Researcher: The target is a VapC family toxin from a type II toxin-antitoxin system of Lichenihabitans.

Target sequence: MKAVLIDTHALAWGLYASRRLSNVARTTIGEAENVFVSPASLYEMAHKVRLGKWPEMAPFLPNLIDELVEQGIEMVQLDAKICVLAGSMAWPHRDPFDRLLATTALSHAVPIVSADSIFDGIVSRIW

Starting nanobody, numbered sequentially along the chain: QVQLVESGGGLVQAGGSLRLSCTASGRTDSIAIMAWFRQAPGKEREFLATVIWATGRTYYMDSVKGRFTISRDKGKNTVYLQMDSLKPEDTAVYYCTAVDDDIEEYAYWGQGTQVTVSS

Predicted structure:
């Protein structure tokens, strides 16, 4: 079964059909049997919008969850174990969202769809 | 660079309709999203509606859903805002804006077009 976790920017770029979503990422998301997103990515997006750092995503937030359900994207659980592992993982990368995403992908044994090469060596990355 | 020019504003009676247009010119091939905002006197600029350029998919602020319709014509590089059942509260300067895929922000803004709804 082909399943993937998409990161925050891949989610955003998919929502507005951005040309920054690579052809490989687009094909992988379209052909995957399961496409996962973490609640951490939803929080990161909403947080950046509130801070004024991502105003173009503000219109998508009110209907974001319904949109994900409509597109068949599954919101995976961000449980306490994943949070503890993300905070403890022996990885020098400091970004808490990336750490939560990496641990989520590992916990579900799936690759991450991400443009960010920081995930190489930690999680299988598709881009 | 992209230039945005709004048109179609004017004076209309309450309950009436108006159609705004916004035409993009210049380097338009990187436009990802077009949107409408408005600003009433003494108020902050308010988001109204957006259209994804590639797909035509639309999103609306709840306060205008059902009364306003955003659409686009890719061949004319134009986005429209059809405004029906207008109320005096809709009186504002209406602005068109675009998200540039290369910059990933609302990079371009029009000068605005005045809409005045009389009772």
């Amino acid at each position: 079964m082909k399943a993937v976790l998409i990161d925050t920017h891949a989610l955003a770029w998919g929502l507005y059909a951005s040309r920054r979503l690579s052809n490989v990422a687009r094909t992988t998301i379209g052909e995957a049997e399961n496409v996962f997103v973490s609640p951490a990515s939803l929080y990161e997006m909403a947080h950046k919008v509130r801070l004024g750092k991502w105003p173009e995503m503000a219109p998508f937030l009110p209907n974001l969850i319904d949109e994900l359900v409509e597109q068949g994207i599954e919101m995976v659980q961000l449980d306490a174990k994943i949070c503890v592992l993300a905070g403890s993982m022996a990885w020098p990368h400091r970004d808490p969202f990336d750490r939560l995403l990496a641990t989520t992908a590992l916990s579900h044994a799936v690759p991450i769809v991400s443009a960010d090469s920081i995930f190489d060596g930690i999680v299988s990355r598709i881009w | 660079q992209v230039q945005l020019v709004e048109s179609g504003g004017g004076l209309v009676q309450a309950g009436g309709s108006l159609r705004l247009s916004c035409t993009a010119s210049g380097r338009t091939d990187s436009i990802a999203i077009m949107a409408w905002f408005r600003q009433a006197p003494g108020k902050e600029r308010e988001f109204l509606a957006t259209v994804i350029w590639a797909t035509g998919r639309t999103y609306y602020m709840d306060s205008v859903k059902g009364r306003f319709t955003i659409s686009r014509d890719k061949g004319k590089n134009t986005v429209y805002l059809q405004m029906d059942s207008l109320k005096p509260e809709d009186t504002a300067v209406y602005y068109c804006t675009a998200v540039d895929d290369d910059i990933e922000e609302y990079a371009y803004w029009g000068q605005g077009t005045q809409v005045t709804v009389s009772s």

Modeller: Every structure and every effect on binding discussed here is a computational prediction rather than a measurement.

Researcher: What does I33M in the nanobody's CDR1 do?

Modeller: Predicted affinity rises sharply. Ile33 rests against the target's Tyr16 and Phe60, and Met33 keeps those contacts while also reaching Glu56. A longer, flexible hydrophobic side chain probably fits this aromatic surface better than branched isoleucine. This design becomes the parent.

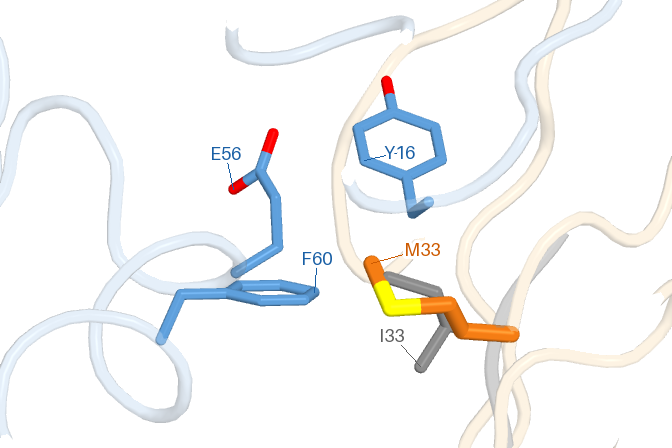
I33M beside the target's Tyr16, Glu56 and Phe60, with the old side chain gray, the new one orange and target residues blue. These views use one predicted model apiece and draw its polar contacts as dashes; only those that persist from model to model count as bonds in the text.

Researcher: And Y59W, in CDR2?

Modeller: It underperforms badly in silico, so Tyr59 stays. The tyrosine lies against the target's Phe60 and Glu67 and hydrogen-bonds to the glutamate. With tryptophan, no reliable binding pose emerges. The larger ring, which lacks the hydroxyl, may be unable to serve both partners.

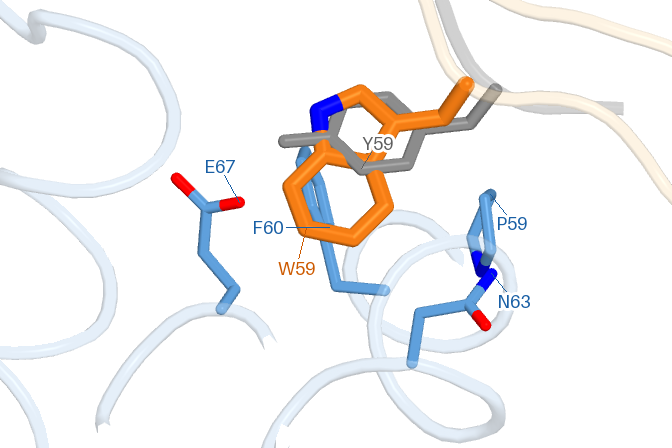
Y59W with the target's Pro59, Phe60, Asn63 and Glu67.

Researcher: How does E104G in CDR3 fare?

Modeller: Predicted affinity rises, and the mutation is carried forward. Glu104 packs against the target's Trp13 and Arg20 and forms a salt bridge with the arginine, whereas glycine only grazes Arg20 and Glu56. Lost contacts don't explain a gain. Perhaps the loop benefits from extra flexibility, or from less negative charge near Glu56.

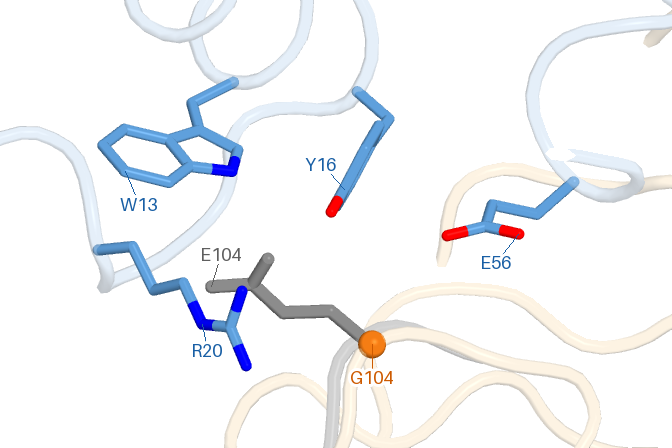
E104G with the target's Trp13, Tyr16, Arg20 and Glu56.

Researcher: What about V99K, also in CDR3?

Modeller: Predicted affinity falls steeply, and the parent keeps Val99, which sits against the target's Glu56. Lysine might seem a natural partner for that acid, but the complex can no longer be placed with confidence. The site may need a compact, nonpolar side chain.

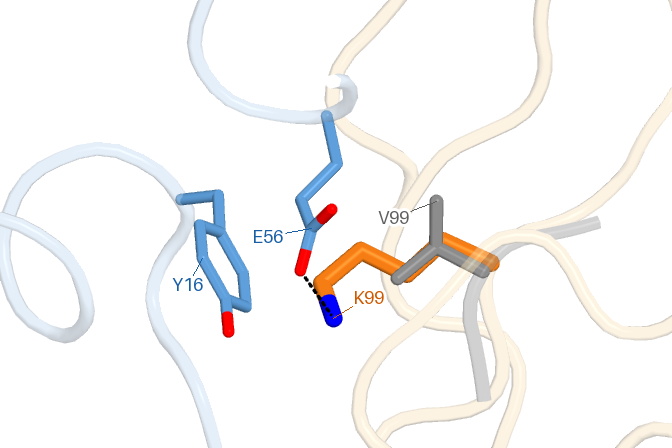
V99K with the target's Tyr16 and Glu56.

Researcher: What happens with D102G in the same loop?

Modeller: The design falls far short of the parent in silico and is dropped. Aspartate and glycine both merely brush the target's Arg20, so the contacts offer no explanation. Asp102 might support the loop's shape or complement the nearby arginines.

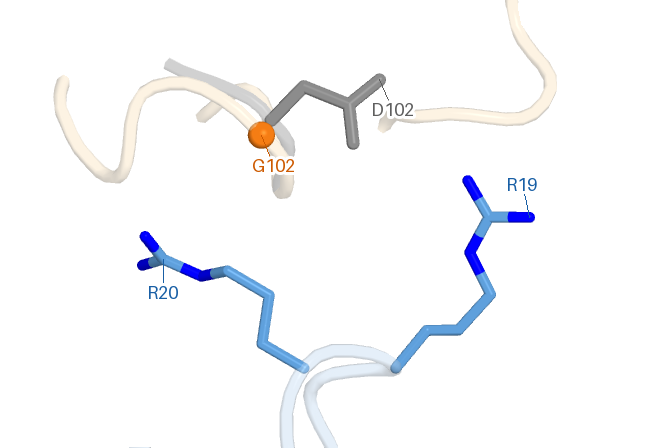
D102G with the target's Arg19 and Arg20.

Researcher: And R57K in CDR2?

Modeller: Predicted affinity is about level, and Arg57 stays. Arginine forms salt bridges with the target's helical Glu67 and Glu70, while lysine retains only the one to Glu67. A positive charge near Glu67 may be enough.

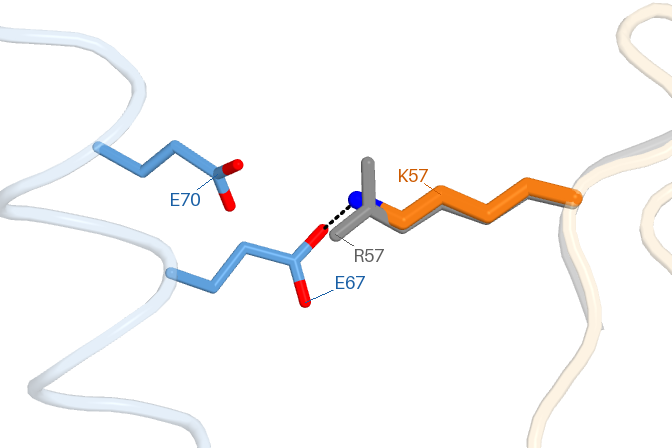
R57K with the target's Glu67 and Glu70.

Researcher: What does I52N do in that loop?

Modeller: It heavily underperforms the parent in silico and is set aside. Ile52 packs against the target's Tyr16 and Phe60, and the asparagine design has no dependable pose. A polar amide is probably a poor substitute for hydrocarbon against those rings.

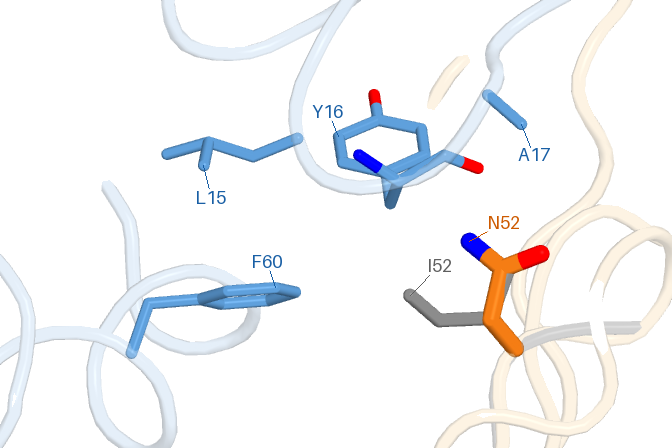
I52N laid onto the parent's pose, with the target's Leu15, Tyr16, Ala17 and Phe60.

Researcher: How about A32F in CDR1?

Modeller: There is a large fall in predicted affinity, so Ala32 remains. Its methyl group touches the target's Tyr16. Phenylalanine could in principle stack with that ring, but no convincing complex is predicted, which suggests there is too little room.

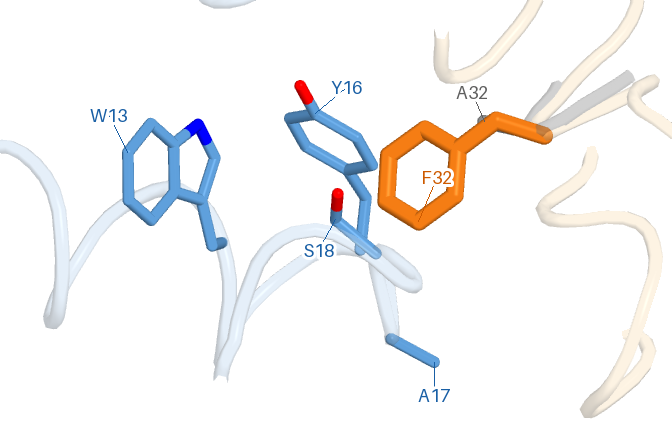
A32F laid onto the parent's pose, with the target's Trp13, Tyr16, Ala17 and Ser18.

Researcher: And T55S, in CDR2?

Modeller: Predicted affinity falls, and the parent is unchanged. Thr55 makes glancing contact with the target's Ala17, while serine has no consistent partner. Threonine's extra methyl may add a little packing or steady the loop, though so faint a contact is weak evidence.

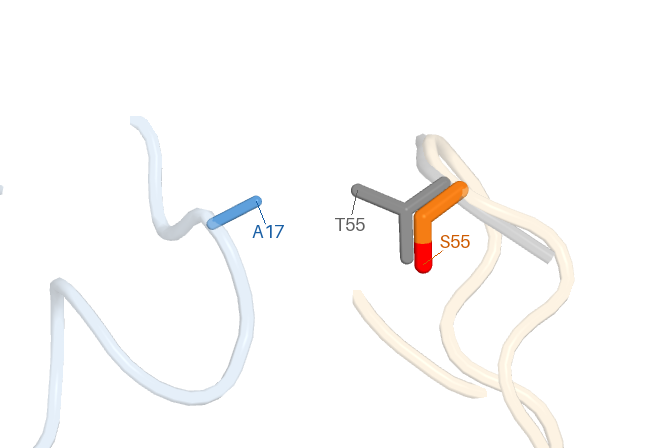
T55S with the target's Ala17.

Researcher: What comes of E105K in CDR3?

Modeller: It outperforms the parent in silico and replaces it. Glu105 just reaches the target's Glu56, whereas Lys105 hydrogen-bonds to the backbone of the target's Lys53. The binder's Tyr106 also gains a backbone hydrogen bond to Glu56, while Met33 loses its packing on Glu56 and Asp101 its packing on the target's Arg19. Relief of repulsion between neighboring acids is a plausible reason for the gain.

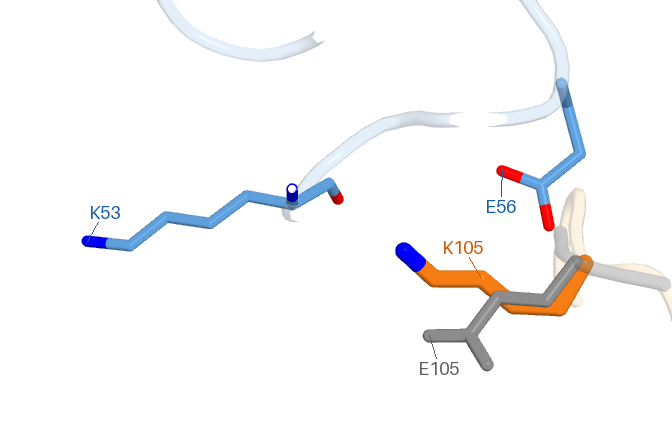
E105K with the target's Lys53 and Glu56.

Researcher: Does D29S in CDR1 change anything?

Modeller: Predicted affinity hardly moves, and Asp29 is retained. In the parent it only skims the target's Arg19, and serine makes no lasting contact. This peripheral position seems to contribute little.

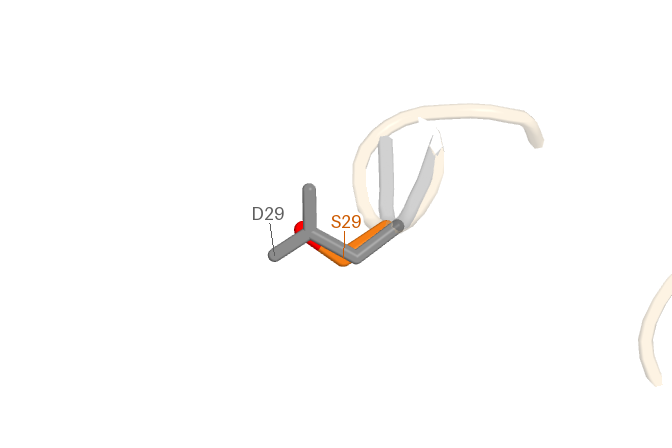
D29S, with no target residue close enough to be drawn.

Researcher: What about I103W in CDR3?

Modeller: The design underperforms by a wide margin in silico and goes no further. Both side chains scarcely meet the target's Arg20. Elsewhere, Met33 regains Glu56, but the binder's Tyr59 loses its packing on the target's Pro59, and Tyr106 its backbone bond to Glu56. The bulky indole may disturb the loop and shift the interface.

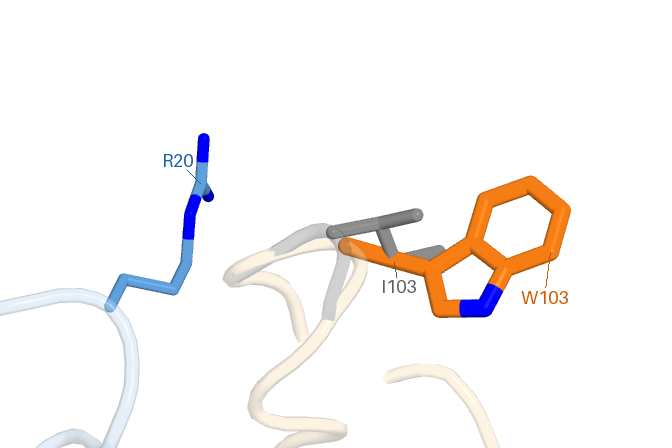
I103W with the target's Arg20.

Researcher: And K105R?

Modeller: The two designs are about even in silico, so lysine stays. Arginine preserves the hydrogen bond to the target's Lys53 backbone and adds packing and a salt bridge with Glu56. The cost of desolvating and ordering the side chain may offset those additions.

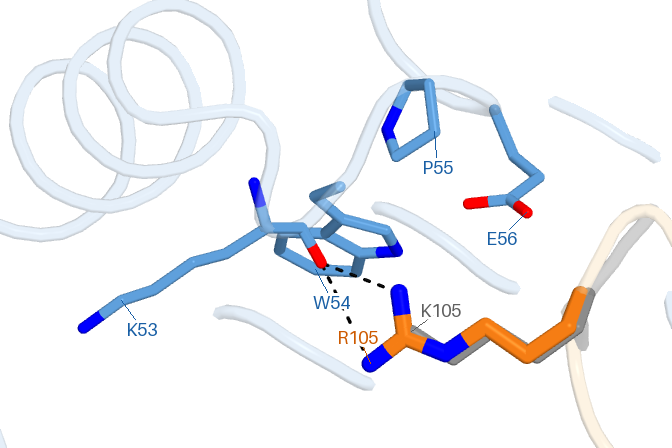
K105R with the target's Lys53, Trp54, Pro55 and Glu56.

Researcher: How does I103L compare?

Modeller: Predicted affinity is essentially unchanged, and Ile103 remains. Leucine has the same marginal contact with the target's Arg20. Taken with the tryptophan result, this suggests that size matters more here than exact branching.

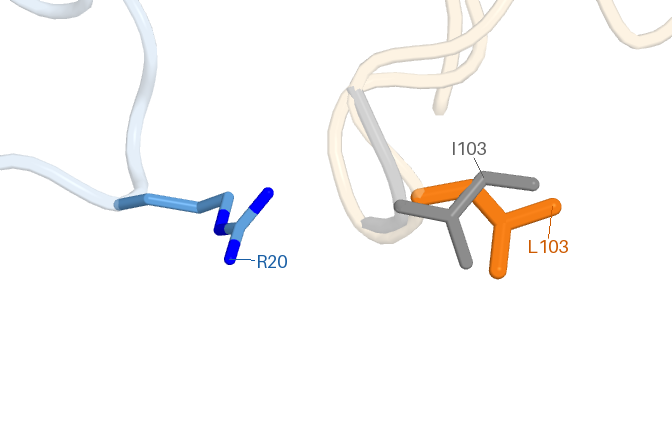
I103L with the target's Arg20.

Researcher: What does A32M do?

Modeller: Predicted affinity drops a long way, and the mutation is discarded. Methionine keeps alanine's contact with the target's Tyr16 and extends to Ser18, so it touches more yet fares worse. As with phenylalanine, the likely problem is bulk in a tight space.

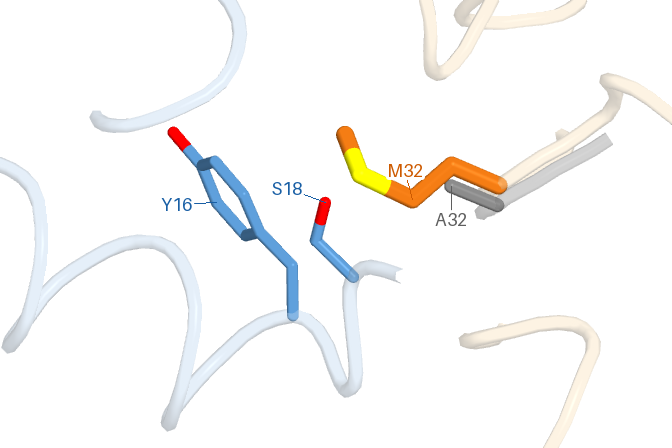
A32M with the target's Tyr16 and Ser18.

Researcher: And V99N?

Modeller: It markedly underperforms in silico, leaving valine in place. Asparagine still packs on the target's Glu56 and adds a hydrogen bond to it. The binder's Met33 gains Glu56 but loses Phe60, Tyr59 loses the target's Pro59, and the backbone bond to Glu56 passes from Tyr106 to Lys105. Together with V99K, this suggests that polarity here disrupts the surrounding hydrophobic packing.

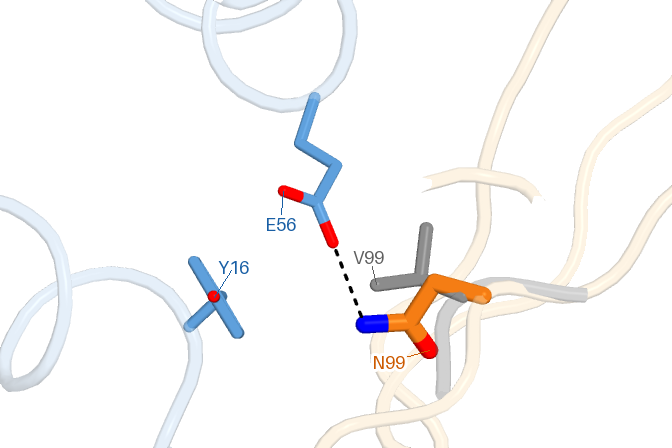
V99N with the target's Tyr16 and Glu56.

Researcher: How does Y106W in CDR3 turn out?

Modeller: Predicted affinity falls substantially, so Tyr106 is kept. Tryptophan retains the packing on the target's Pro55 and Glu56 and reaches Pro59, but trades the backbone bond to Glu56 for a hydrogen bond to Pro55's backbone. Met33 picks up Glu56, and the binder's Asp101 and Asp102 gain backbone bonds to the target's Arg20, while Tyr59 loses Pro59. The bigger ring may force a poorer overall fit despite the added contacts.

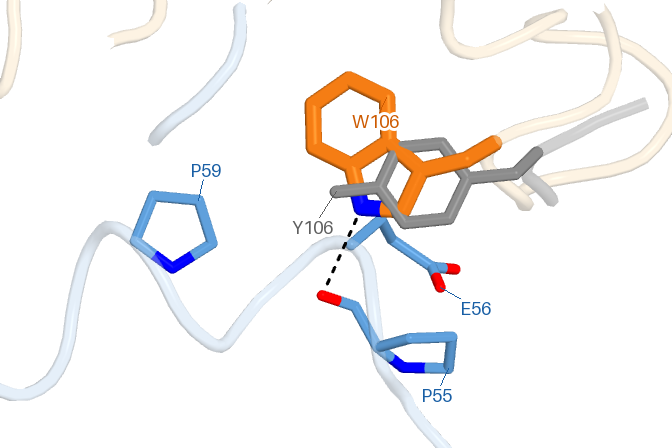
Y106W with the target's Pro55, Glu56 and Pro59.

Researcher: What about K105G?

Modeller: Predicted affinity holds roughly steady, and the parent stands. The bond to the target's Lys53 disappears, and the glycine backbone bonds to Glu56 in place of Tyr106. Met33 regains packing on Glu56, and Asp101 on the target's Arg19. Since glycine, lysine and arginine perform alike, the gain from E105K probably comes mainly from removing the acid.

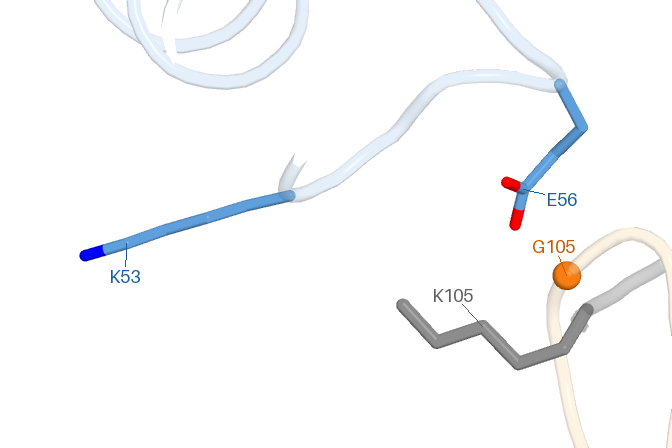
K105G with the target's Lys53 and Glu56.

Researcher: Which design is best overall?

Modeller: The one carrying I33M/E104G/E105K, which far outperforms the starting nanobody in silico and has a confidently predicted interface.

Its sequence is: QVQLVESGGGLVQAGGSLRLSCTASGRTDSIAMMAWFRQAPGKEREFLATVIWATGRTYYMDSVKGRFTISRDKGKNTVYLQMDSLKPEDTAVYYCTAVDDDIGKYAYWGQGTQVTVSS

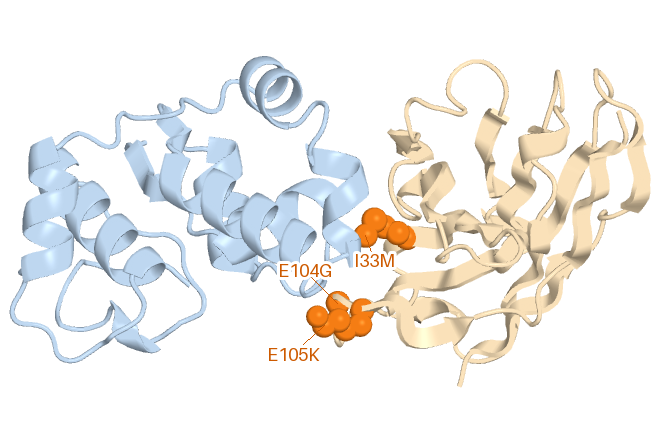
The whole final complex, with the target pale blue, the binder pale orange and the side chains that differ from the start as orange spheres.

Researcher: What does this target want from a binder?

Modeller: The predictions favor closely fitted hydrophobic packing on the target's Tyr16 and Phe60, from a small Ala32, a flexible Met33 and an aliphatic Ile52. Around the target's Pro55, Glu56, Pro59 and Glu67, they favor a compact, nonpolar Val99 and tyrosines at binder positions 59 and 106. Either arginine or lysine at 57 suits the target's acidic Glu67.

The binder's Phe47 and Thr50 also rest on Pro59, and Asp101 hydrogen-bonds to the target's Ser18 and Arg19 backbone, though these positions are untested. Asp102 and Thr55 appear worth keeping despite their faint contacts.

The predictions favor replacing the glutamates at 104 and 105, with glycine at the first and lysine, arginine or glycine at the second. They argue against bulk at 32, the polar substitutions tried at 52 and 99, and tryptophan at 59, 103 or 106, even where these bring new contacts.